Engineer: The target is a bacterial GDP-mannose pyrophosphatase, with this sequence: MSEGDILKREPIYQGKVIEVAVESVELPDGSQVELEMVRHPGGAAAVALDEQERVCLLRQFRHAARGWIWELPAGRLDPGETPLSTARRELAEEAGLQADDWIDLGSLYSSPGIFNEVIHLWLGRGLTELPHAHEHGEVIEIHWMPLSQALDWCDDGTIRDGKTLVGLYRAGAYLRSQAEMLSEDPGC

The starting binder is a 94-residue minibinder: SEAERELRRFERDIDAARTLDERMEVQREFQRSVPFASPEQRERNREALRYFADQIVADPEALAEVERRAAAGESRAIRVLKLVEIYRKFKARR

In silico complex, binder last:
Amino acid sequence: MSEGDILKREPIYQGKVIEVAVESVELPDGSQVELEMVRHPGGAAAVALDEQERVCLLRQFRHAARGWIWELPAGRLDPGETPLSTARRELAEEAGLQADDWIDLGSLYSSPGIFNEVIHLWLGRGLTELPHAHEHGEVIEIHWMPLSQALDWCDDGTIRDGKTLVGLYRAGAYLRSQAEMLSEDPGC
Amino acid sequence: SEAERELRRFERDIDAARTLDERMEVQREFQRSVPFASPEQRERNREALRYFADQIVADPEALAEVERRAAAGESRAIRVLKLVEIYRKFKARR
């Protein structure tokens, strides 16, 4: 058997977005366990950074958190959609922005103990405002702040959303790496 | 590795580019193809940035074009000019 083989899957709930099941699996050490698993198509998020290094953050009400949460523009992948096209679409829909340049910041697992969601992270540059790219029926406040302030909020716990933390930290690391990438001898 | 193969392709494509726009597109393609995530991927990104900046600095006509387009407000040119200025300042310290 390959590592992590599913021996049996008992469906519990088939939702609009997620599937929930109990899966009997054989772990790499040969032990067998039953796991409560949630399947999700995955998502993408956009760190939109302007030429003054200000970042676009959303303030969104999240029932699961029982409050308002600071988040990057983000959403789930639609069928047949790439992570990059998802990031583009969600940036347009939620923030009313288009970006000319995109840098791949990798991905993260949200909560791999029960959830197979992979969130893909993208840095967007060369921003243009779009007219009326706002989605109906969702309350979203659009905020702009220096990336340094957003990172301070990551450090002090004001930002608590995992994909937003990772996206902002990786965007910061990308910008800092210009100095680090240029601190090594370029071979002259 | 995949990142190393992409870097070698990047270097060949930069060498073959005839215009600033072609060089910029080669860089854009690299940025979409090699994630800035693992230590190896980050190092290949740094090498690509150094290679690109060096090519622009070594070509006075390309550098002048970047300066003109940045002065006209083109966002990509502004970022390229900033990269070039960091690169030149760093090299001058050596």

Analyst: Every structure and binding effect discussed here is inferred by computation, not observed.

Engineer: The first variant carries Q31E, R50H and R79W. The binder's Gln31 touches the target's Ile103, Asp104 and Tyr174, Arg50 lies against Met181 and Leu182, and Arg79 forms salt bridges with Glu51 and Asp101. Would these mutations likely compromise the binder's hold?

Analyst: Yes, likely severely. No reliable pose emerges, so contacts cannot explain the loss. The starting binder remains the working design.

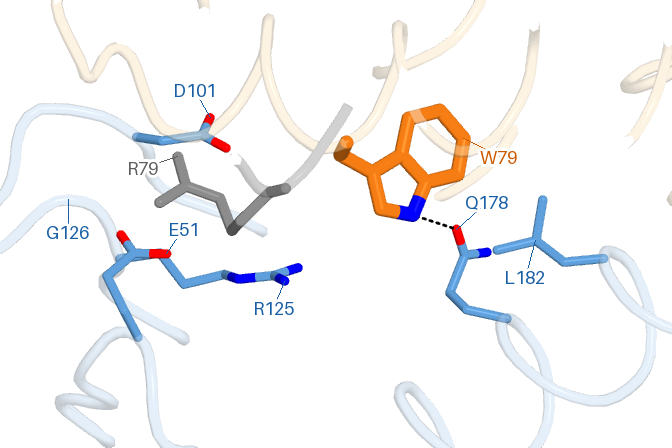
R79W near the target's Glu51, Asp101 and Arg125, with the old side chain gray, the new one orange and target residues blue. Only one of the repeated predictions is pictured each time, with dashes for its possible hydrogen bonds; the text counts only contacts that most of the models share.

Engineer: Good or bad for predicted binding: R46K, E47R and R50H? In the binder's third helix, Arg46 and Arg50 rest on the target's Met181, while Glu47 has no lasting partner.

Analyst: Good, and this becomes the working design. The pose shifts, loosening contact with the target's Ile103 and Asp104. Lys46 and Arg42 pair with its Glu184, His50 hydrogen-bonds to the backbone of Met181 and Glu184, and all three new residues touch Pro186. Added positive charge plausibly suits this acidic tail.

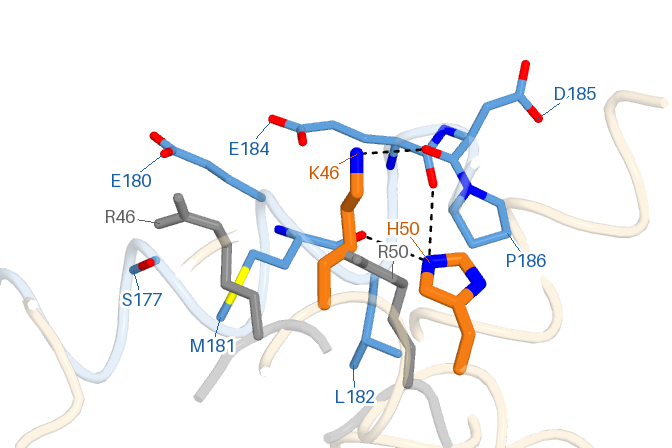
R46K and R50H beside the target's Met181, Leu182, Glu184 and Pro186.

Engineer: Does the V34I, L49M, R94K variant hold on more tightly? The binder's Val34 touches the target's Asp104, Leu49 meets Gln178, Met181 and Leu182, and Arg94 pairs with Asp185.

Analyst: Seemingly not; its predicted grip loosens. Ile34 only grazes Asp104, while Met49 and Lys94 keep the same partners, so the contacts explain little.

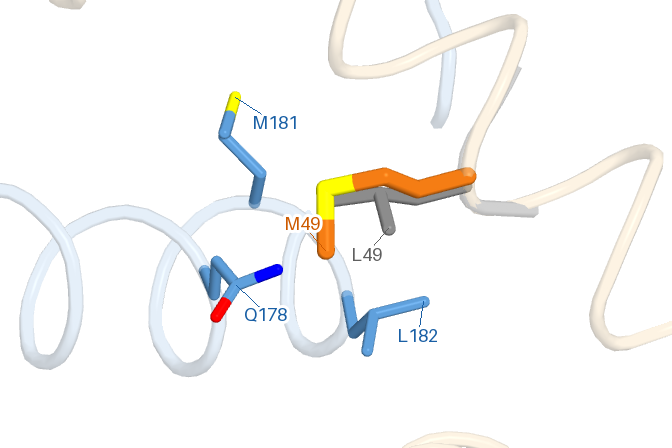
L49M against the target's Gln178, Met181 and Leu182.

Engineer: Do Q31E and R79W make the working design a weaker binder? Its Gln31 now hydrogen-bonds to the target's Tyr174, and Arg79 pairs with Glu51 and Asp101 but sits near Arg125.

Analyst: No, a stronger one is predicted, and both are kept. Glu31 pairs with the target's Arg125 and hydrogen-bonds to Gln178, while Trp79 covers its Leu49, Glu51, Glu53, Arg125 and Leu175. Broad packing and relief of charge repulsion probably help. This design differs from the first variant only by Lys46 and Arg47, so context matters.

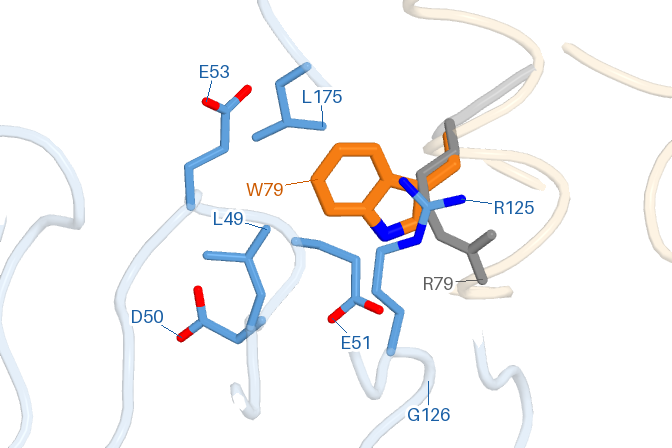
R79W among the target's Leu49, Glu51, Arg125 and Leu175.

Engineer: Would R28H and R42I likely compromise the hold? The binder's Arg28 forms a salt bridge with the target's Asp101, and Arg42 forms one with Glu184 while touching Met181.

Analyst: Yes, probably by a lot. His28 hydrogen-bonds to Asp101 instead, and Ile42 hardly reaches Met181. Losing both charge pairs is the likely cost.

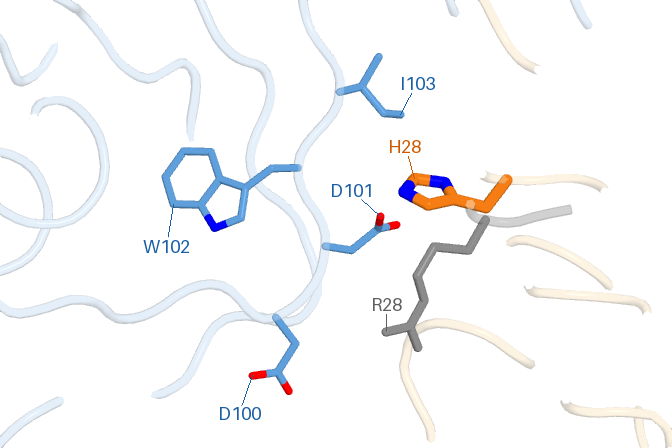
R28H beside the target's Asp100 and Asp101.

Engineer: Good or bad: E31G, H50K and L83I? The binder's Glu31 engages the target's Arg125 and Gln178, His50 holds the Met181 and Glu184 backbone, and Leu83 meets Gln178 and Leu182.

Analyst: Predicted to be very bad, with no credible pose. Glycine can destabilize a helix, and lysine may not reproduce the histidine's fit, but neither is tested alone.

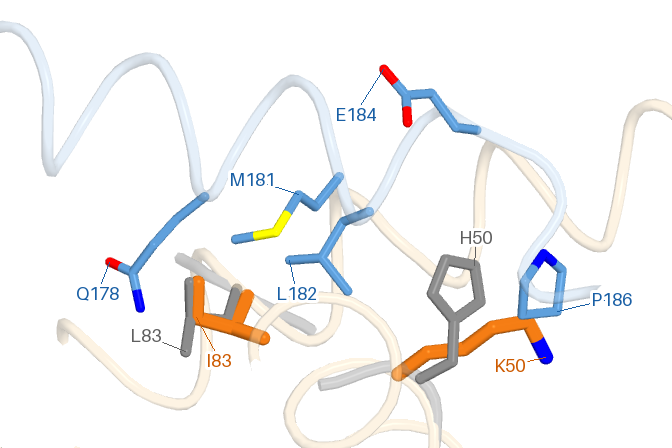
H50K and L83I overlaid on the earlier pose, near the target's Gln178, Leu182 and Glu184.

Engineer: Does the F36D, R47K, A53E variant hold on more tightly? The binder's loop residue Phe36 lies against the target's Leu105 and Arg170, while Arg47 skims Pro186 and Ala53 skims Leu182.

Analyst: Seemingly not; the modelled grip loosens sharply, and placement is uncertain. Putting acids beside the target's leucines may be unfavorable.

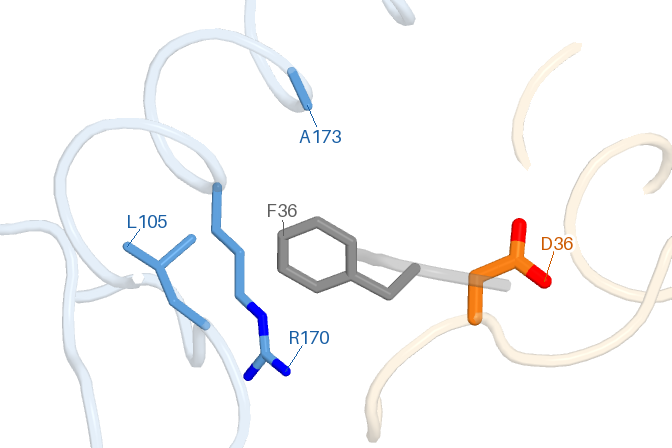
F36D overlaid on the earlier pose, near the target's Leu105, Arg170 and Ala173.

Engineer: Do S75R and L83T make the binder weaker? In its fifth helix, Ser75 hydrogen-bonds to the target's Glu51 and Gly126, and Leu83 touches Gln178 and Leu182.

Analyst: Yes, weaker in the prediction. Arg75 reaches the target's Leu127 backbone but gives up the serine's hydrogen bonds, and Thr83 retains only Leu182. Either the lost bonds or the smaller, more polar threonine could be responsible.

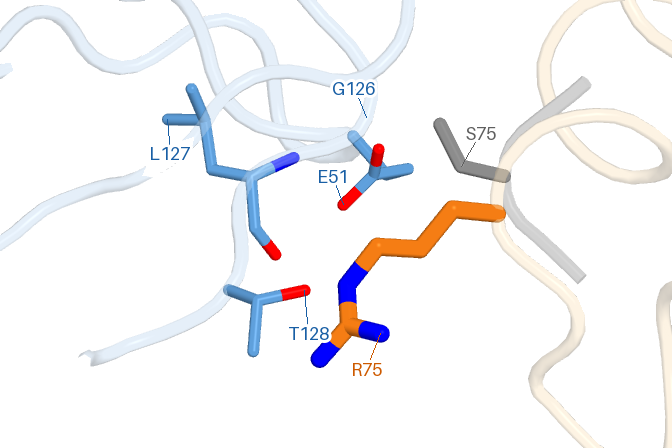
S75R beside the target's Glu51, Gly126 and Leu127.

Engineer: Would F36N, R42P and S75A likely compromise the hold? The binder's Phe36 contacts the target's Leu105 and Arg170, Arg42 pairs with Glu184, and Ser75 bonds to Glu51 and Gly126.

Analyst: Yes, likely a great deal, and no dependable pose results. Alanine lacks the hydroxyl, and proline removes a charge and may distort the helix, but the causes cannot be separated.

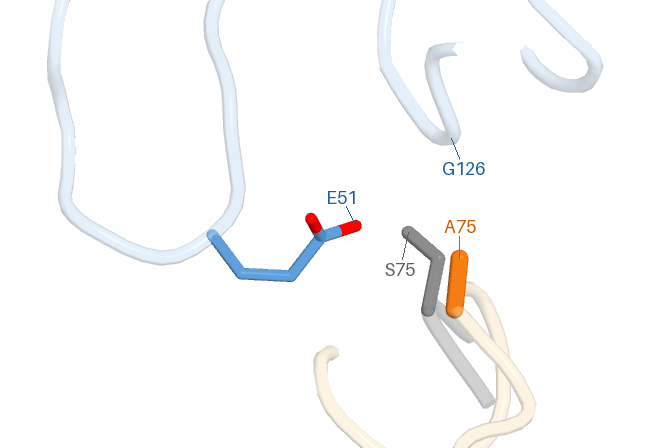
S75A near the target's Glu51 and Gly126.

Engineer: Good or bad: E29R and V34L? Neither residue, both in the binder's second helix, currently keeps a target contact.

Analyst: Neither good nor bad, by prediction, so the working design stands. Leu34 reaches the target's Tyr174 and Gln178 without an evident net benefit, and Arg29 finds no steady partner.

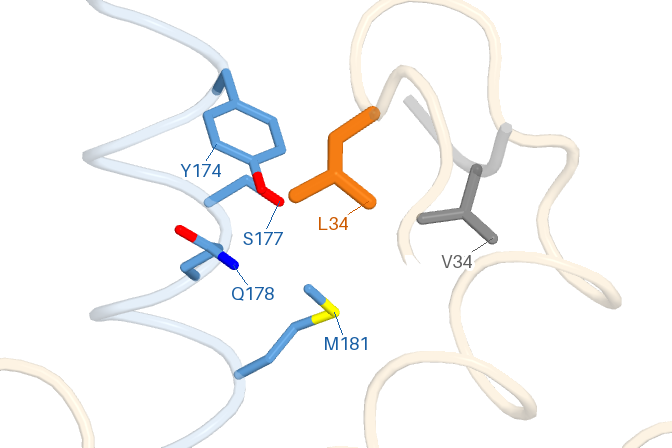
V34L near the target's Tyr174 and Gln178, with the old binder overlaid on the new pose.

Engineer: Does the R42E, A53N variant hold on more tightly? The binder's Arg42 engages the target's Met181 and Glu184, and Ala53 brushes Leu182.

Analyst: Seemingly not; its computed grip is much looser. Asn53 settles against Leu182, but Glu42 loses the salt bridge, and Trp79 slips off the target's Glu51 and Glu53. An acid facing the acidic tail is a plausible cause.

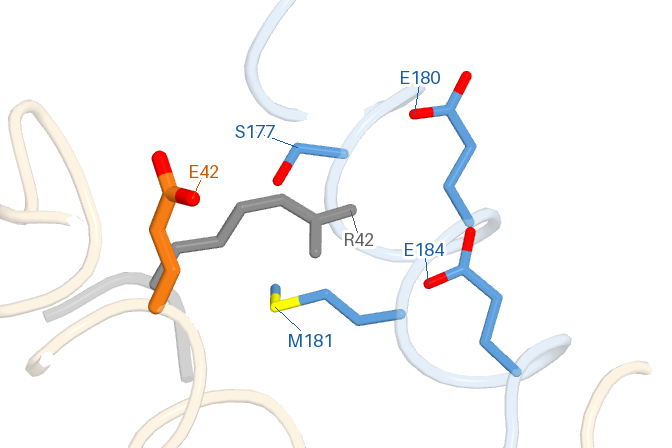
R42E near the target's Glu180, Met181 and Glu184.

Engineer: Do E31P, F36L and L83M make the binder weaker? Its Glu31 engages the target's Arg125 and Gln178, Phe36 touches Leu105 and Arg170, and Leu83 meets Gln178 and Leu182.

Analyst: No, predicted binding is about unchanged, and none is kept. Pro31 and Leu36 lose their contacts, while Met83 keeps Leu182. The binder's Arg32 takes over the Asp101 salt bridge from Arg28 and meets Ile103, perhaps compensating. Neither Glu31 nor Phe36 appears indispensable.

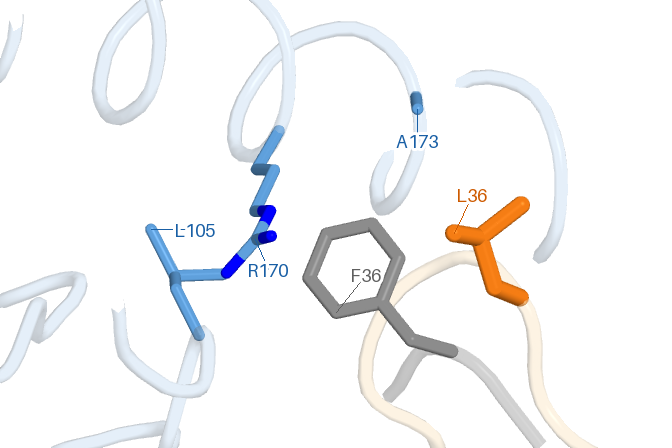
F36L near the target's Leu105, Arg170 and Ala173.

Engineer: Would E31W, K46W and H50Y likely compromise the hold? The binder's Glu31 pairs with the target's Arg125, while Lys46 and His50 grip the stretch from Met181 to Pro186.

Analyst: Yes, likely drastically, leaving no trustworthy pose. Bulkier rings may crowd the interface, and the mutations remove charged partners for Arg125 and Glu184.

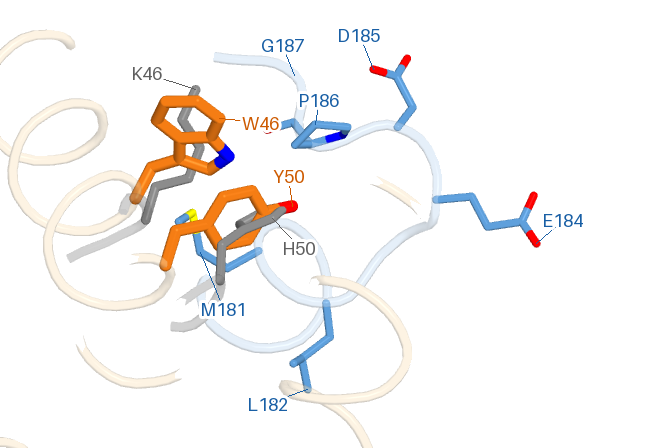
K46W and H50Y by the target's Met181, Glu184 and Pro186.

Engineer: Good or bad: R32K and V34L? The binder's Arg32 makes a backbone hydrogen bond with the target's Asp104, and Val34 has no stable contact.

Analyst: Good, as predicted, and both join the working design. Leu34 again meets the target's Tyr174 and Gln178, while Lys32 only brushes Trp102 and Ile103. Since V34L gives no gain alongside E29R, the pairing may matter, though the contacts do not show why.

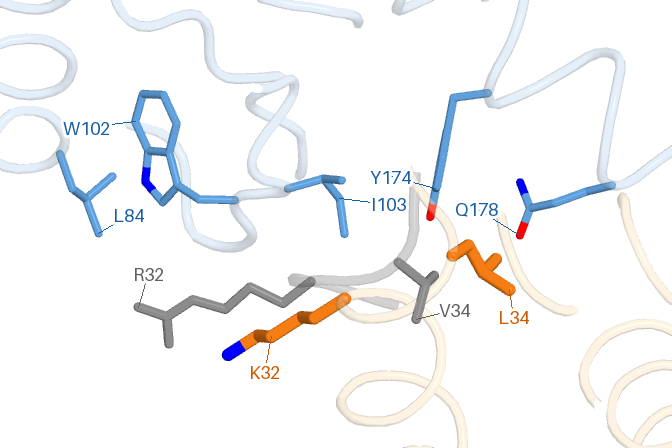
R32K and V34L near the target's Trp102, Ile103, Tyr174 and Gln178.

Engineer: Does the P35R, E61A, W79R variant hold on more tightly? The binder's Pro35 rests on the target's Ile103 and Tyr174, Glu61 has no partner, and Trp79 spans Leu49, Glu51, Glu53, Arg125 and Leu175.

Analyst: Seemingly not; the predicted grip is far weaker. Arg35 just grazes Asp104, and Ala61 makes no steady contact. Arg79 regains salt bridges to Glu51 and Asp101 but crowds the like-charged Arg125, which loses its pairing with Glu31. Lost nonpolar packing and renewed repulsion probably both contribute.

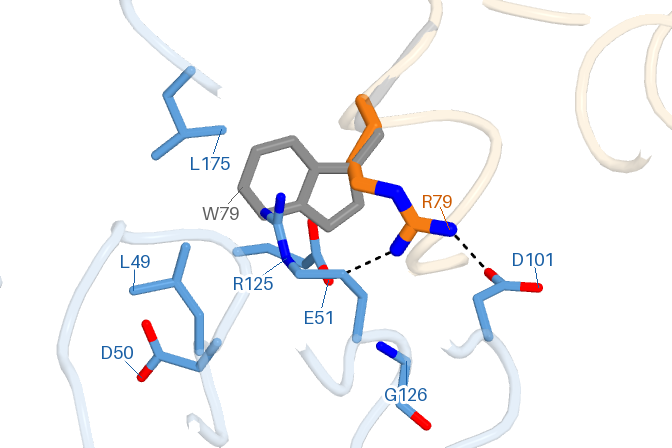
W79R among the target's Glu51, Asp101, Arg125 and Leu175.

Engineer: Which design comes out best overall?

Analyst: The one carrying Q31E, R32K, V34L, R46K, E47R, R50H and R79W, predicted to bind far better than the start through a confidently modelled interface: SEAERELRRFERDIDAARTLDERMEVQREFEKSLPFASPEQRERNKRALHYFADQIVADPEALAEVERRAAAGESRAIWVLKLVEIYRKFKARR

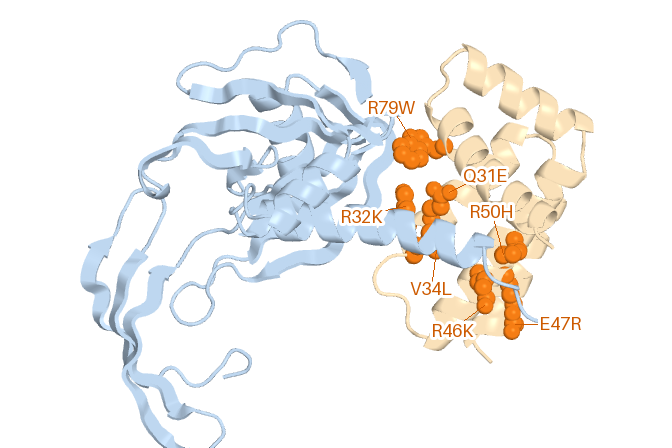
The final complex, with the target pale blue, the binder pale orange and side chains differing from the start as orange spheres.

Engineer: What does this target want from a binder?

Analyst: The predictions favor nonpolar packing along the target's helix from Tyr174 to Leu182, supplied by the binder's Leu34, Pro35, Leu49, Leu83, Ile86 and Tyr87. For the tail from Glu184 to Pro186, they favor positive side chains at binder positions 42, 46 and 47, with His50 bonding to the backbone. Around the target's Arg125, they favor Trp79, with Ser75 bonding to Glu51 and an arginine pairing with Asp101. Glu31 and Phe36 fit but appear replaceable.

They disfavor removing Arg42's charge, bulky aromatics at 46 and 50, small polar residues at 36, and restoring arginine at 79. Because these mutations all come in combinations, each individual preference remains an inference.